Scientist: The target is a DUF2097 domain-containing protein from Methanobacteriaceae.

Target sequence: MEKILKMDCDEAISYVKDNVNDYDYLELSYNRVFTPGEVISVETDHLKGKDVCNVMIQVKGDTVRNTILIDLEEVKDDLIEMRHVPKDKEEGILIEIERCEI

Starting nanobody, numbered sequentially: EVQLVESGGGLVQAGGSLRLSCAASGRTSSIKVVGWFRQAPGKERTFVARISLSDDSTYYADSVKGRFTISRDNAKNTVYLQMNSLKPEDTAIYYCAAFVKVGHALLQAYWGQGTQVTVSS

In silico complex, binder last:
């Protein structure tokens, strides 16, 4: 049974930073973009007054041409949903992202 | 519009070292990140290392951390992968990828043709 979490955009970024590891499966839905695939890396950093959360994804069903890199902090206001399946689990976590912008 | 040429692969004994080069040409000003990946026969392509061209920050896969170093020349069009303490399981075709901005906060990879690294025991 898939677990459903609800959170705002800042909590969603924190979820990725704290819970998503290399080779987990992650689907990101933001605006008109859907990126289903295997996480290759998650980079978190504090660059002089700005947080960074870079996620590199090999998009599912694709070859090497659709490897993408997304800065989640830059698109956080557009995130509407994520689905995360840890590499050692069979069941996923669906994350519904509620209004973040004020 | 971006072209990448890898070089520096070859046959090396376990414990040895190799230095790979990734030379970029074309619209190189649009490249934000360069990464190295590898693919062993019959396996999926996996991440090795990447470097951001804006601030030289680096990130490594756990399997190579401490053994491999990604760097770039001050000339800005060449990225290197120094591979030390090579193991037979490092045997693969090594690809570099240039990540080019295609949208707000979204980069997409451009791939080279790869260079073979073979580590014998």
């Amino acid at each position: 049974m898939e677990k459903i979490l609800k959170m705002d955009c800042d909590e969603a970024i924190s979820y990725v930073k704290d819970n998503v590891n290399d080779y987990d499966y992650l689907e990101l839905s933001y605006n008109r973009v859907f990126t289903p695939g295997e996480v290759i890396s998650v980079e978190t950093d504090h660059l002089k007054g700005k947080d960074v959360c870079n996620v590199m994804i090999q998009v599912k069903g694709d070859t090497v041409r659709n490897t993408i890199l997304i800065d989640l902090e830059e698109v956080k206001d557009d995130l509407i949903e994520m689905r995360h399946v840890p590499k050692d689990k069979e069941e996923g976590i669906l994350i519904e992202i509620e209004r973040c912008e004020i | 519009e971006v072209q990448l040429v890898e070089s520096g692969g070859g046959l090396v004994q376990a414990g040895g070292s190799l230095r790979l080069s990734c030379a970029a040409s074309g619209r190189t000003s649009s490249i934000k990140v360069v990464g190295w990946f590898r693919q062993a026969p019959g396996k999926e392509r996996t991440f090795v290392a990447r470097i951001s061209l804006s601030d030289d920050s680096t990130y490594y896969a756990d399997s190579v951390k401490g053994r491999f170093t990604i760097s770039r020349d001050n000339a800005k069009n060449t990225v290197y992968l120094q591979m030390n303490s090579l193991k037979p399981e490092d045997t693969a075709i090594y690809y570099c990828a240039a990540f080019v901005k295609v949208g707000h906060a979204l980069l997409q990879a451009y791939w080279g043709q790869g260079t073979q690294v073979t580590v014998s025991s």

All structures and binding effects here are computed predictions, not measurements.

Is binding lost with Y59H in the nanobody's CDR2?

Colleague: No, it's predicted to be preserved. Y59 rests on target S41, while histidine only grazes target E43 and D45, apparently an even trade. The starting design remains our template, the best so far.

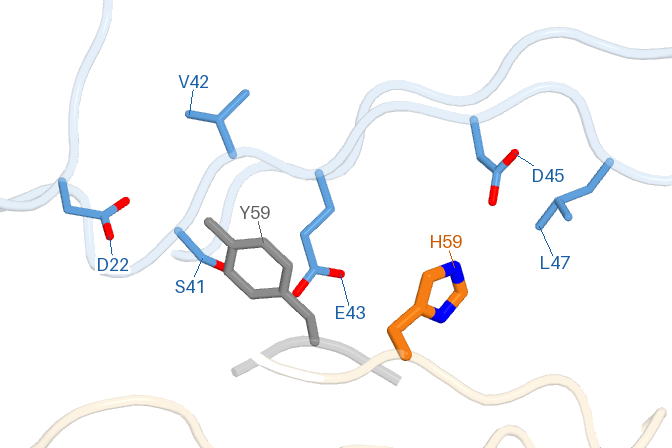
Y59H near target S41, E43 and D45, with the old side chain gray, the new one orange and target residues blue. The close-ups each come from a single predicted structure, whose polar contacts are dashed; some don't hold up in repeat predictions, and the text doesn't count them.

Scientist: Which way do F99W and L107H, both in CDR3, shift affinity?

Colleague: Downward; predicted affinity drops. F99 sits against target M56, T67 and L69, and L107 meets L69 through both side chain and backbone. The mutant has no reliable pose, so either extra bulk or extra polarity could be responsible.

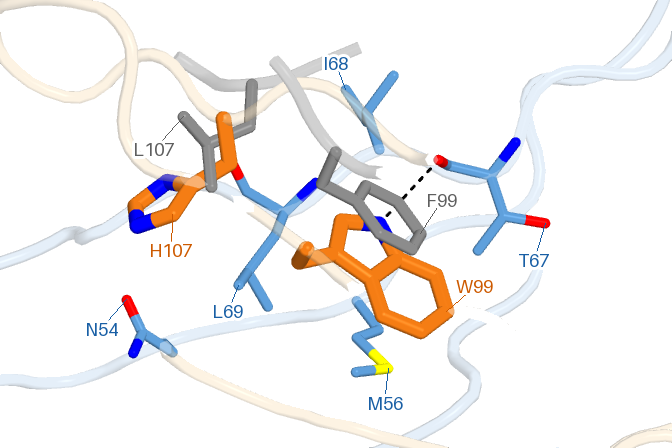
F99W and L107H beside target M56, T67 and L69.

Scientist: Is the CDR3 mutant with A105V and L106F a better binder than the template?

Colleague: No, it's predicted to be poorer. A105 touches target E74 and makes a backbone hydrogen bond with D71, while L106 lies against target I68 and I70. Both swaps add bulk, which may crowd the loop, but no dependable pose emerges to show it.

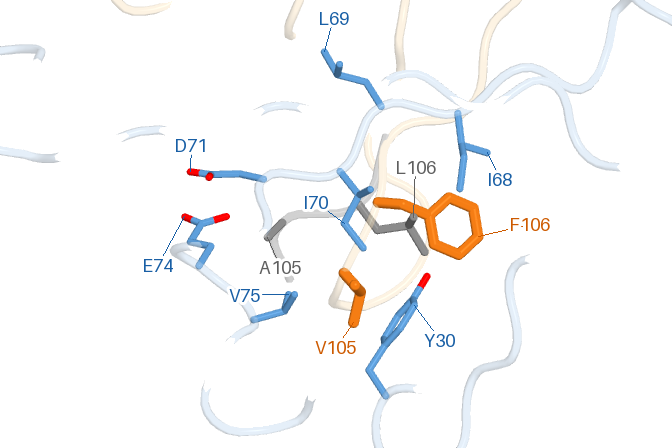
A105V and L106F near target I68, I70, D71 and E74.

Scientist: Before I order F99G with L107R, does the pair hurt binding?

Colleague: Yes, predicted binding suffers badly. The mutant can't be placed with confidence. Plausibly, glycine strips the cover from target M56 and L69 while arginine brings charge to that same greasy patch.

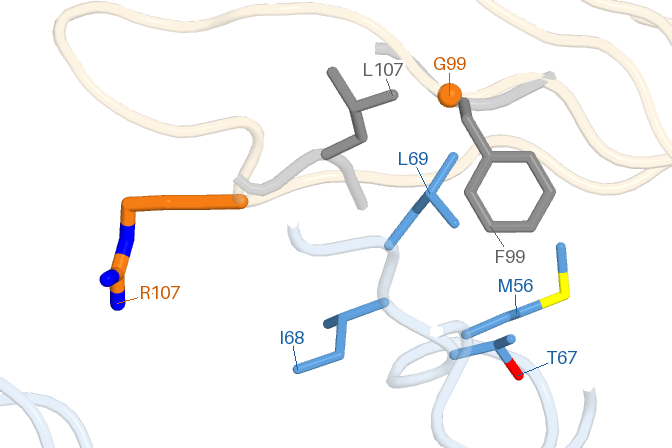
F99G and L107R laid onto the template's pose, by target M56, T67 and L69.

Scientist: Is binding lost with F99L alone?

Colleague: Yes, it declines in the prediction. Leucine is still hydrophobic, but smaller than the ring covering target M56, T67 and L69. With no trustworthy pose, the contacts can't explain why it falls short in this template.

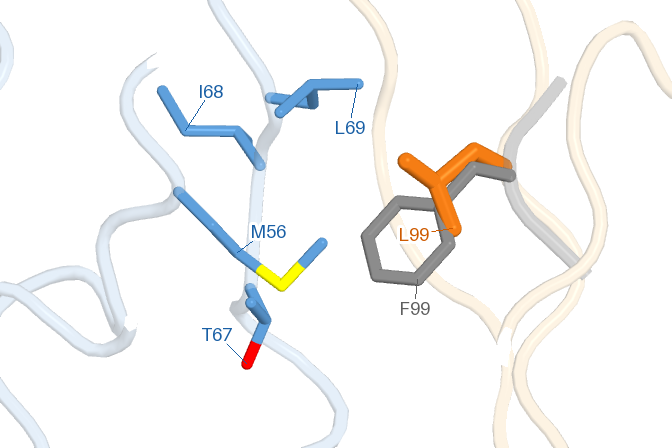
F99L beside target M56, T67 and L69.

Scientist: Predict the direction in which A105G shifts affinity.

Colleague: Upward; affinity is expected to rise. Glycine gives up alanine's contact with target E74 but keeps the backbone bond to D71. The neighbouring binder residue H104 now nestles against target E74 and V75 and gains a backbone hydrogen bond with Y30. Removing the methyl may let the loop settle closer. This mutant becomes the template.

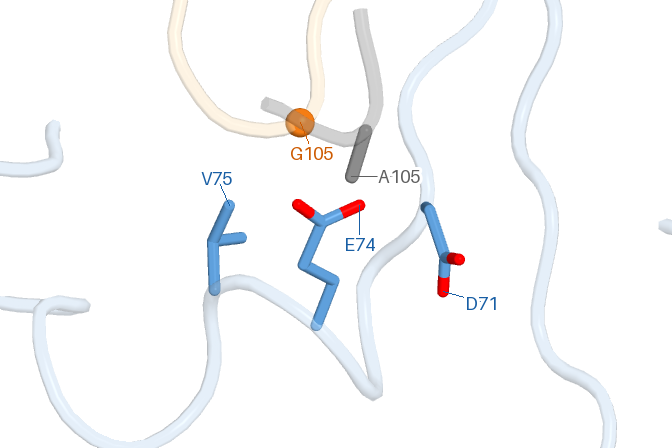
A105G near target D71, E74 and V75.

Scientist: Does L106I with L107T make a better binder?

Colleague: No, a poorer one, as modelled. I106 keeps target I70 and trades I68 for Y30. T107 holds the backbone bond to target L69 but loses the side-chain packing, perhaps being too short and polar. Binder H104 also lets go of target Y30 and V75. The two swaps' effects can't be separated.

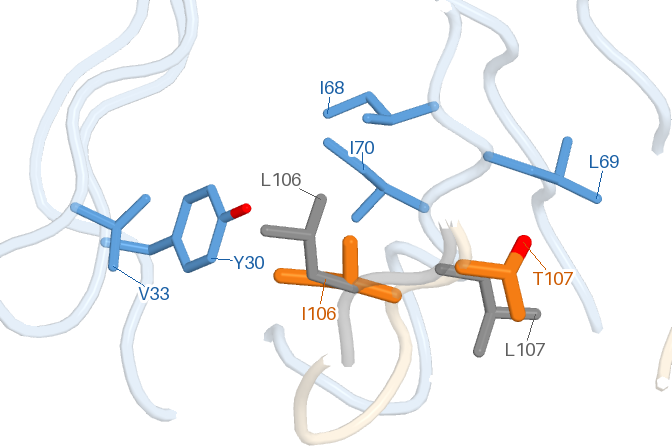
L106I and L107T by target Y30, I68, L69 and I70.

Scientist: Would ordering H104K with G105Y cost me binding?

Colleague: Yes, a great deal, by prediction. Lysine might seem suited to target E74, but it replaces a ring fitted against E74 and V75. Tyrosine adds bulk where trimming just helped. There's no credible pose to tell which matters more.

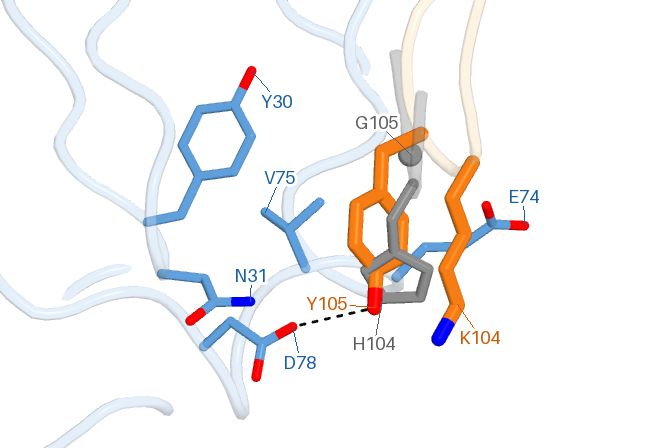
H104K and G105Y near target Y30, E74 and V75.

Scientist: Is binding lost with D55S in CDR2 plus L106V?

Colleague: No, the prediction shows a gain. D55 has no steady contact, and serine just brushes target L47. V106 keeps target I70 and moves from I68 to Y30. Binder H104 gains a hydrogen bond to target E74 while releasing Y30 and V75. Shedding a negative charge near an acidic target may help, though neither swap is tested alone. Both enter the template.

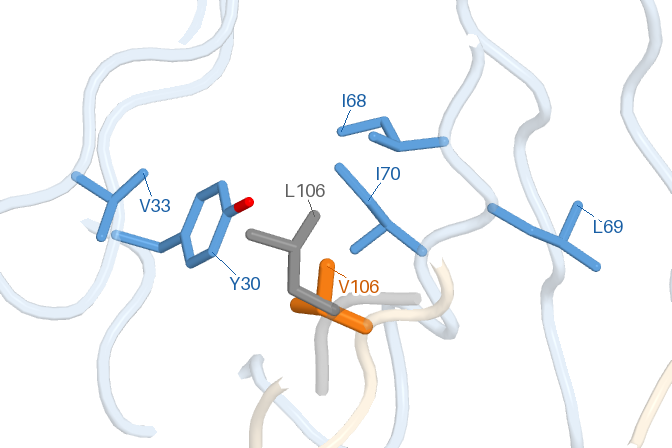
L106V among target Y30, I68 and I70.

Scientist: Which way does L107I move affinity?

Colleague: Sharply downward, in the model. Isoleucine still touches target L69, but the backbone bond to it is gone and the pose shifts. Binder G105 loses target D71, and binder V106 loses Y30 and I70. A new salt bridge from binder K101 to target E74 doesn't compensate. Branching next to the backbone may fit poorly here, even at the same size.

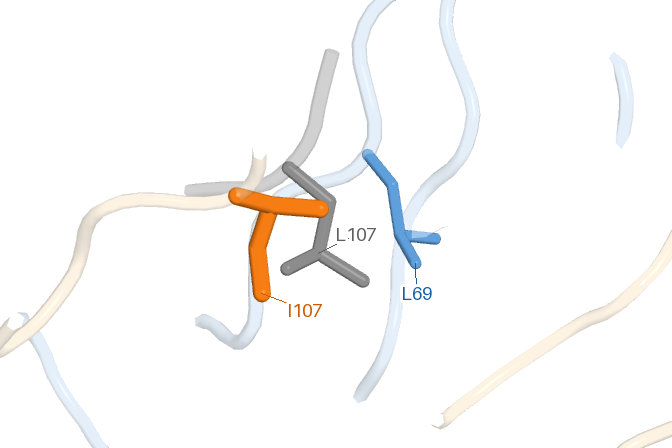
L107I beside target L69.

Scientist: Does R50E in CDR2, with Q108N in CDR3, improve on the template?

Colleague: No, it's predicted to bind far worse. R50 forms a salt bridge with target E43, whereas Q108 only skims target N66 and T67. No reliable pose remains. I suspect repulsion between the two glutamates, but the pair doesn't isolate that.

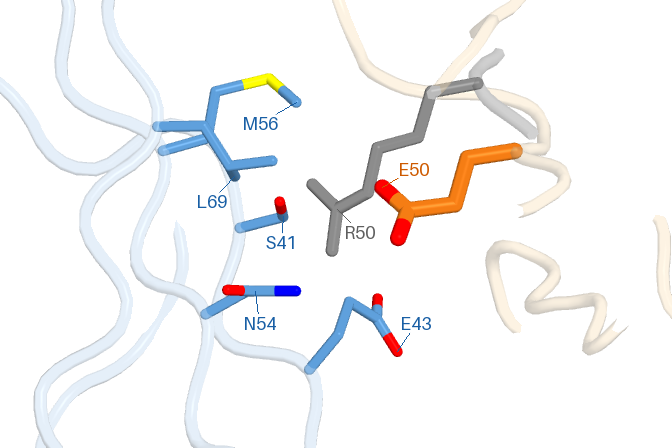
R50E near target S41, E43 and M56.

Scientist: Before G105L with L107K goes on the order sheet, does it hurt?

Colleague: Yes, computed binding suffers heavily. Both positions make backbone bonds in the template, to target D71 and L69 respectively, and the mutant finds no convincing pose. Leucine may crowd the approach to D71, and a charged lysine seems a poor partner for L69.

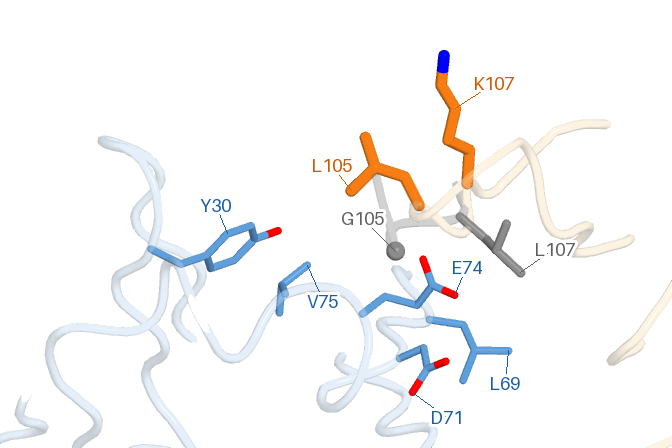
G105L and L107K by target L69, D71 and E74.

Scientist: Is binding lost with A109S in CDR3?

Colleague: Yes, predicted binding declines. Serine keeps alanine's packing and backbone bond with target T67, and even adds a hydrogen bond to that residue's backbone. The contacts don't explain the drop, though taking a hydroxyl out of water can cost more than its new bond repays.

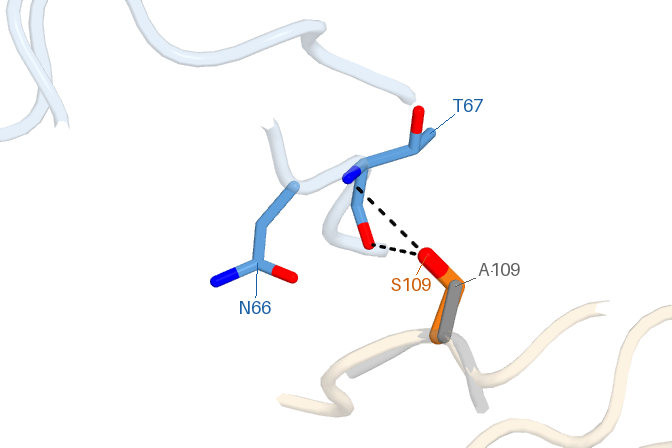
A109S beside target N66 and T67.

Scientist: Where does affinity go with Y59H and L107F together?

Colleague: Upward, the prediction says. Y59 only grazes target S41 and E43 in this template, while H59 rests on S41 and hydrogen-bonds to target D22. F107 retains both packing and the backbone bond with target L69, and binder F37 gains target I40, although binder V106 loses I70. Y59H alone was neutral earlier, which hints at a role for F107, but the background has changed. Both swaps carry forward.

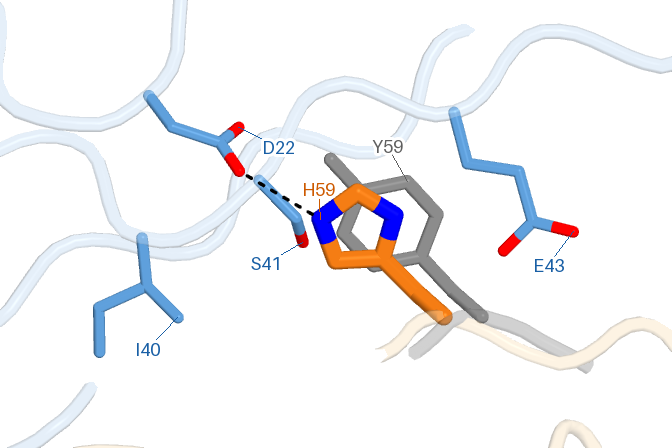
Y59H near target D22, I40, S41 and E43.

Scientist: Is the G105W mutant a better binder than this template?

Colleague: No, it's expected to be much poorer. The glycine backbone hydrogen-bonds with target D71 and E74, and tryptophan leaves no dependable pose. As a lone swap, it supports the inference that there's little room for a side chain here.

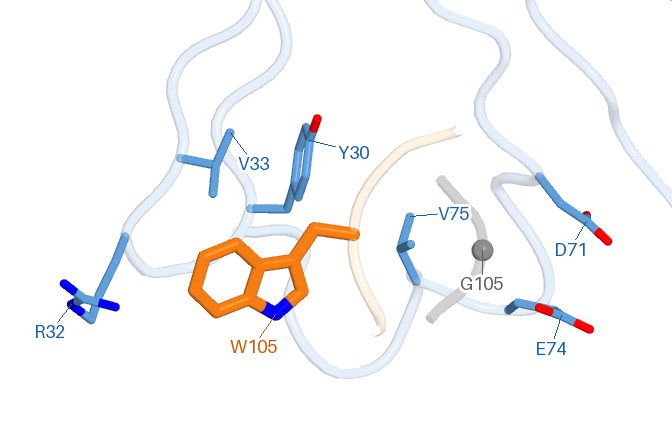
G105W laid onto the template's pose, near target Y30, D71 and E74.

Scientist: If I order S52T in CDR2 with F99L, does binding suffer?

Colleague: No, the pair is predicted to help. S52 has no steady contact, but threonine packs against target E43 and hydrogen-bonds to it. L99 keeps target M56, T67 and L69 and adds I68, while binder K32 and F37 pick up target L69 and M56 respectively. F99L alone hurt in the starting design, so its effect may depend on T52 or the intervening swaps. This is the new template.

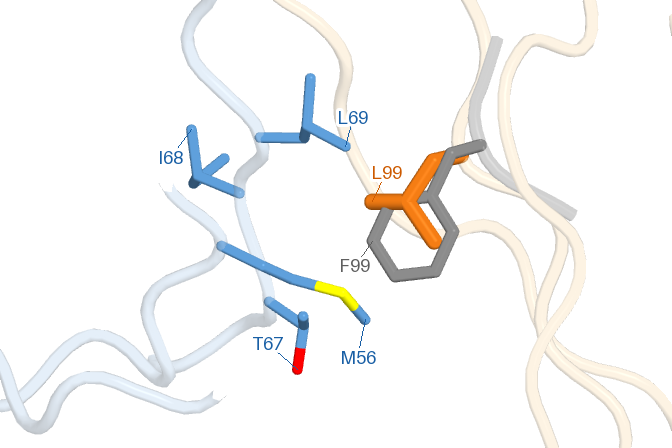
F99L among target M56, T67, I68 and L69.

Scientist: Is binding lost with L99R and V106Y?

Colleague: Yes, it's predicted to fall steeply. L99 lies on the largely nonpolar patch around target M56 and L69, and V106 touches target Y30. Arginine would probably bury a charge, and tyrosine may be too large, but without a reliable pose neither can be singled out.

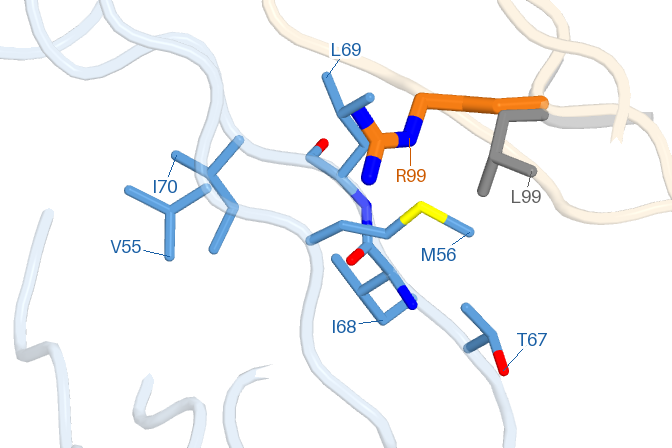
L99R laid onto the template's pose, by target M56, T67, I68 and L69.

Scientist: In which direction does G105P shift affinity?

Colleague: Far downward, as computed. Proline touches target V75, but the backbone bond to D71 disappears. Binder H104 also loses its bond to the backbone of target E74, and binder V33 comes off target L69. Proline has no backbone NH and restricts the loop's shape, either of which could explain this.

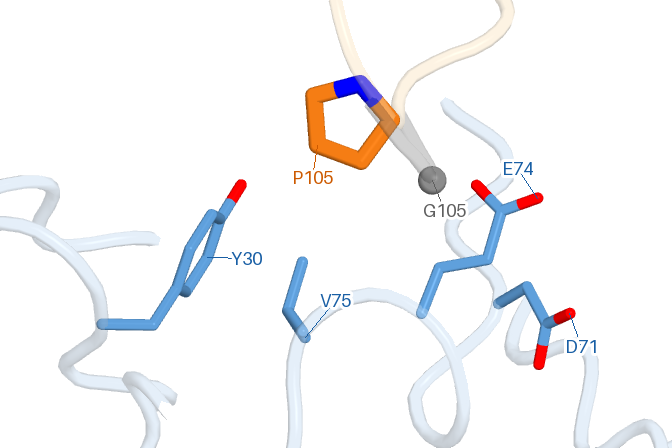
G105P near target D71, E74 and V75.

Scientist: Which design comes out best overall?

Colleague: The template carrying S52T, D55S, Y59H, F99L, A105G, L106V and L107F. It's predicted to bind far better than the start, with a confidently modelled interface.

Final sequence: EVQLVESGGGLVQAGGSLRLSCAASGRTSSIKVVGWFRQAPGKERTFVARITLSSDSTHYADSVKGRFTISRDNAKNTVYLQMNSLKPEDTAIYYCAALVKVGHGVFQAYWGQGTQVTVSS

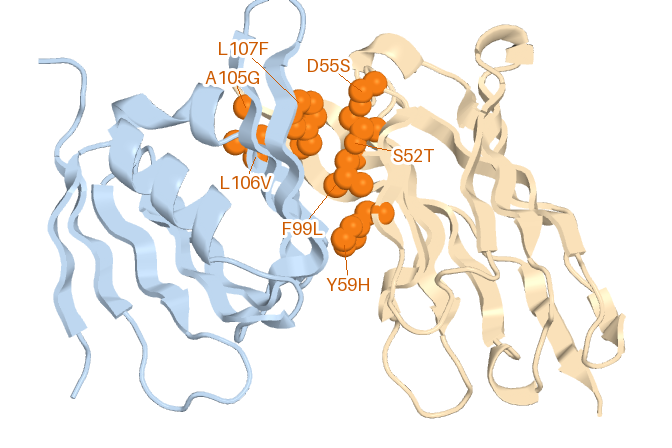
The final complex, with the target pale blue, the binder pale orange and the changed side chains as orange spheres.

Scientist: So what does this target want from a binder?

Colleague: The predictions favor a CDR3 that runs along the target's strand, with binder positions 105, 107 and 109 making backbone bonds to target D71, L69 and T67. They prefer glycine at 105, leucine or phenylalanine at 107, and alanine over serine at 109. Binder H104 holds target E74, and a compact hydrophobic residue at 106 meets target Y30.

The patch around target I40, M56 and L69 favors nonpolar cover from binder V33, F37, F47 and position 99, where the choice of phenylalanine or leucine seems to depend on context. The acidic side favors polar partners: binder R50, T52 and S57 for target E43, and binder H59 for target D22.

The clearest things to avoid are bulk or proline at 105 and isoleucine at 107. Charge at 99 or 107, large rings at 106 and an acid at 50 also look unfavorable, though they appear only in paired swaps.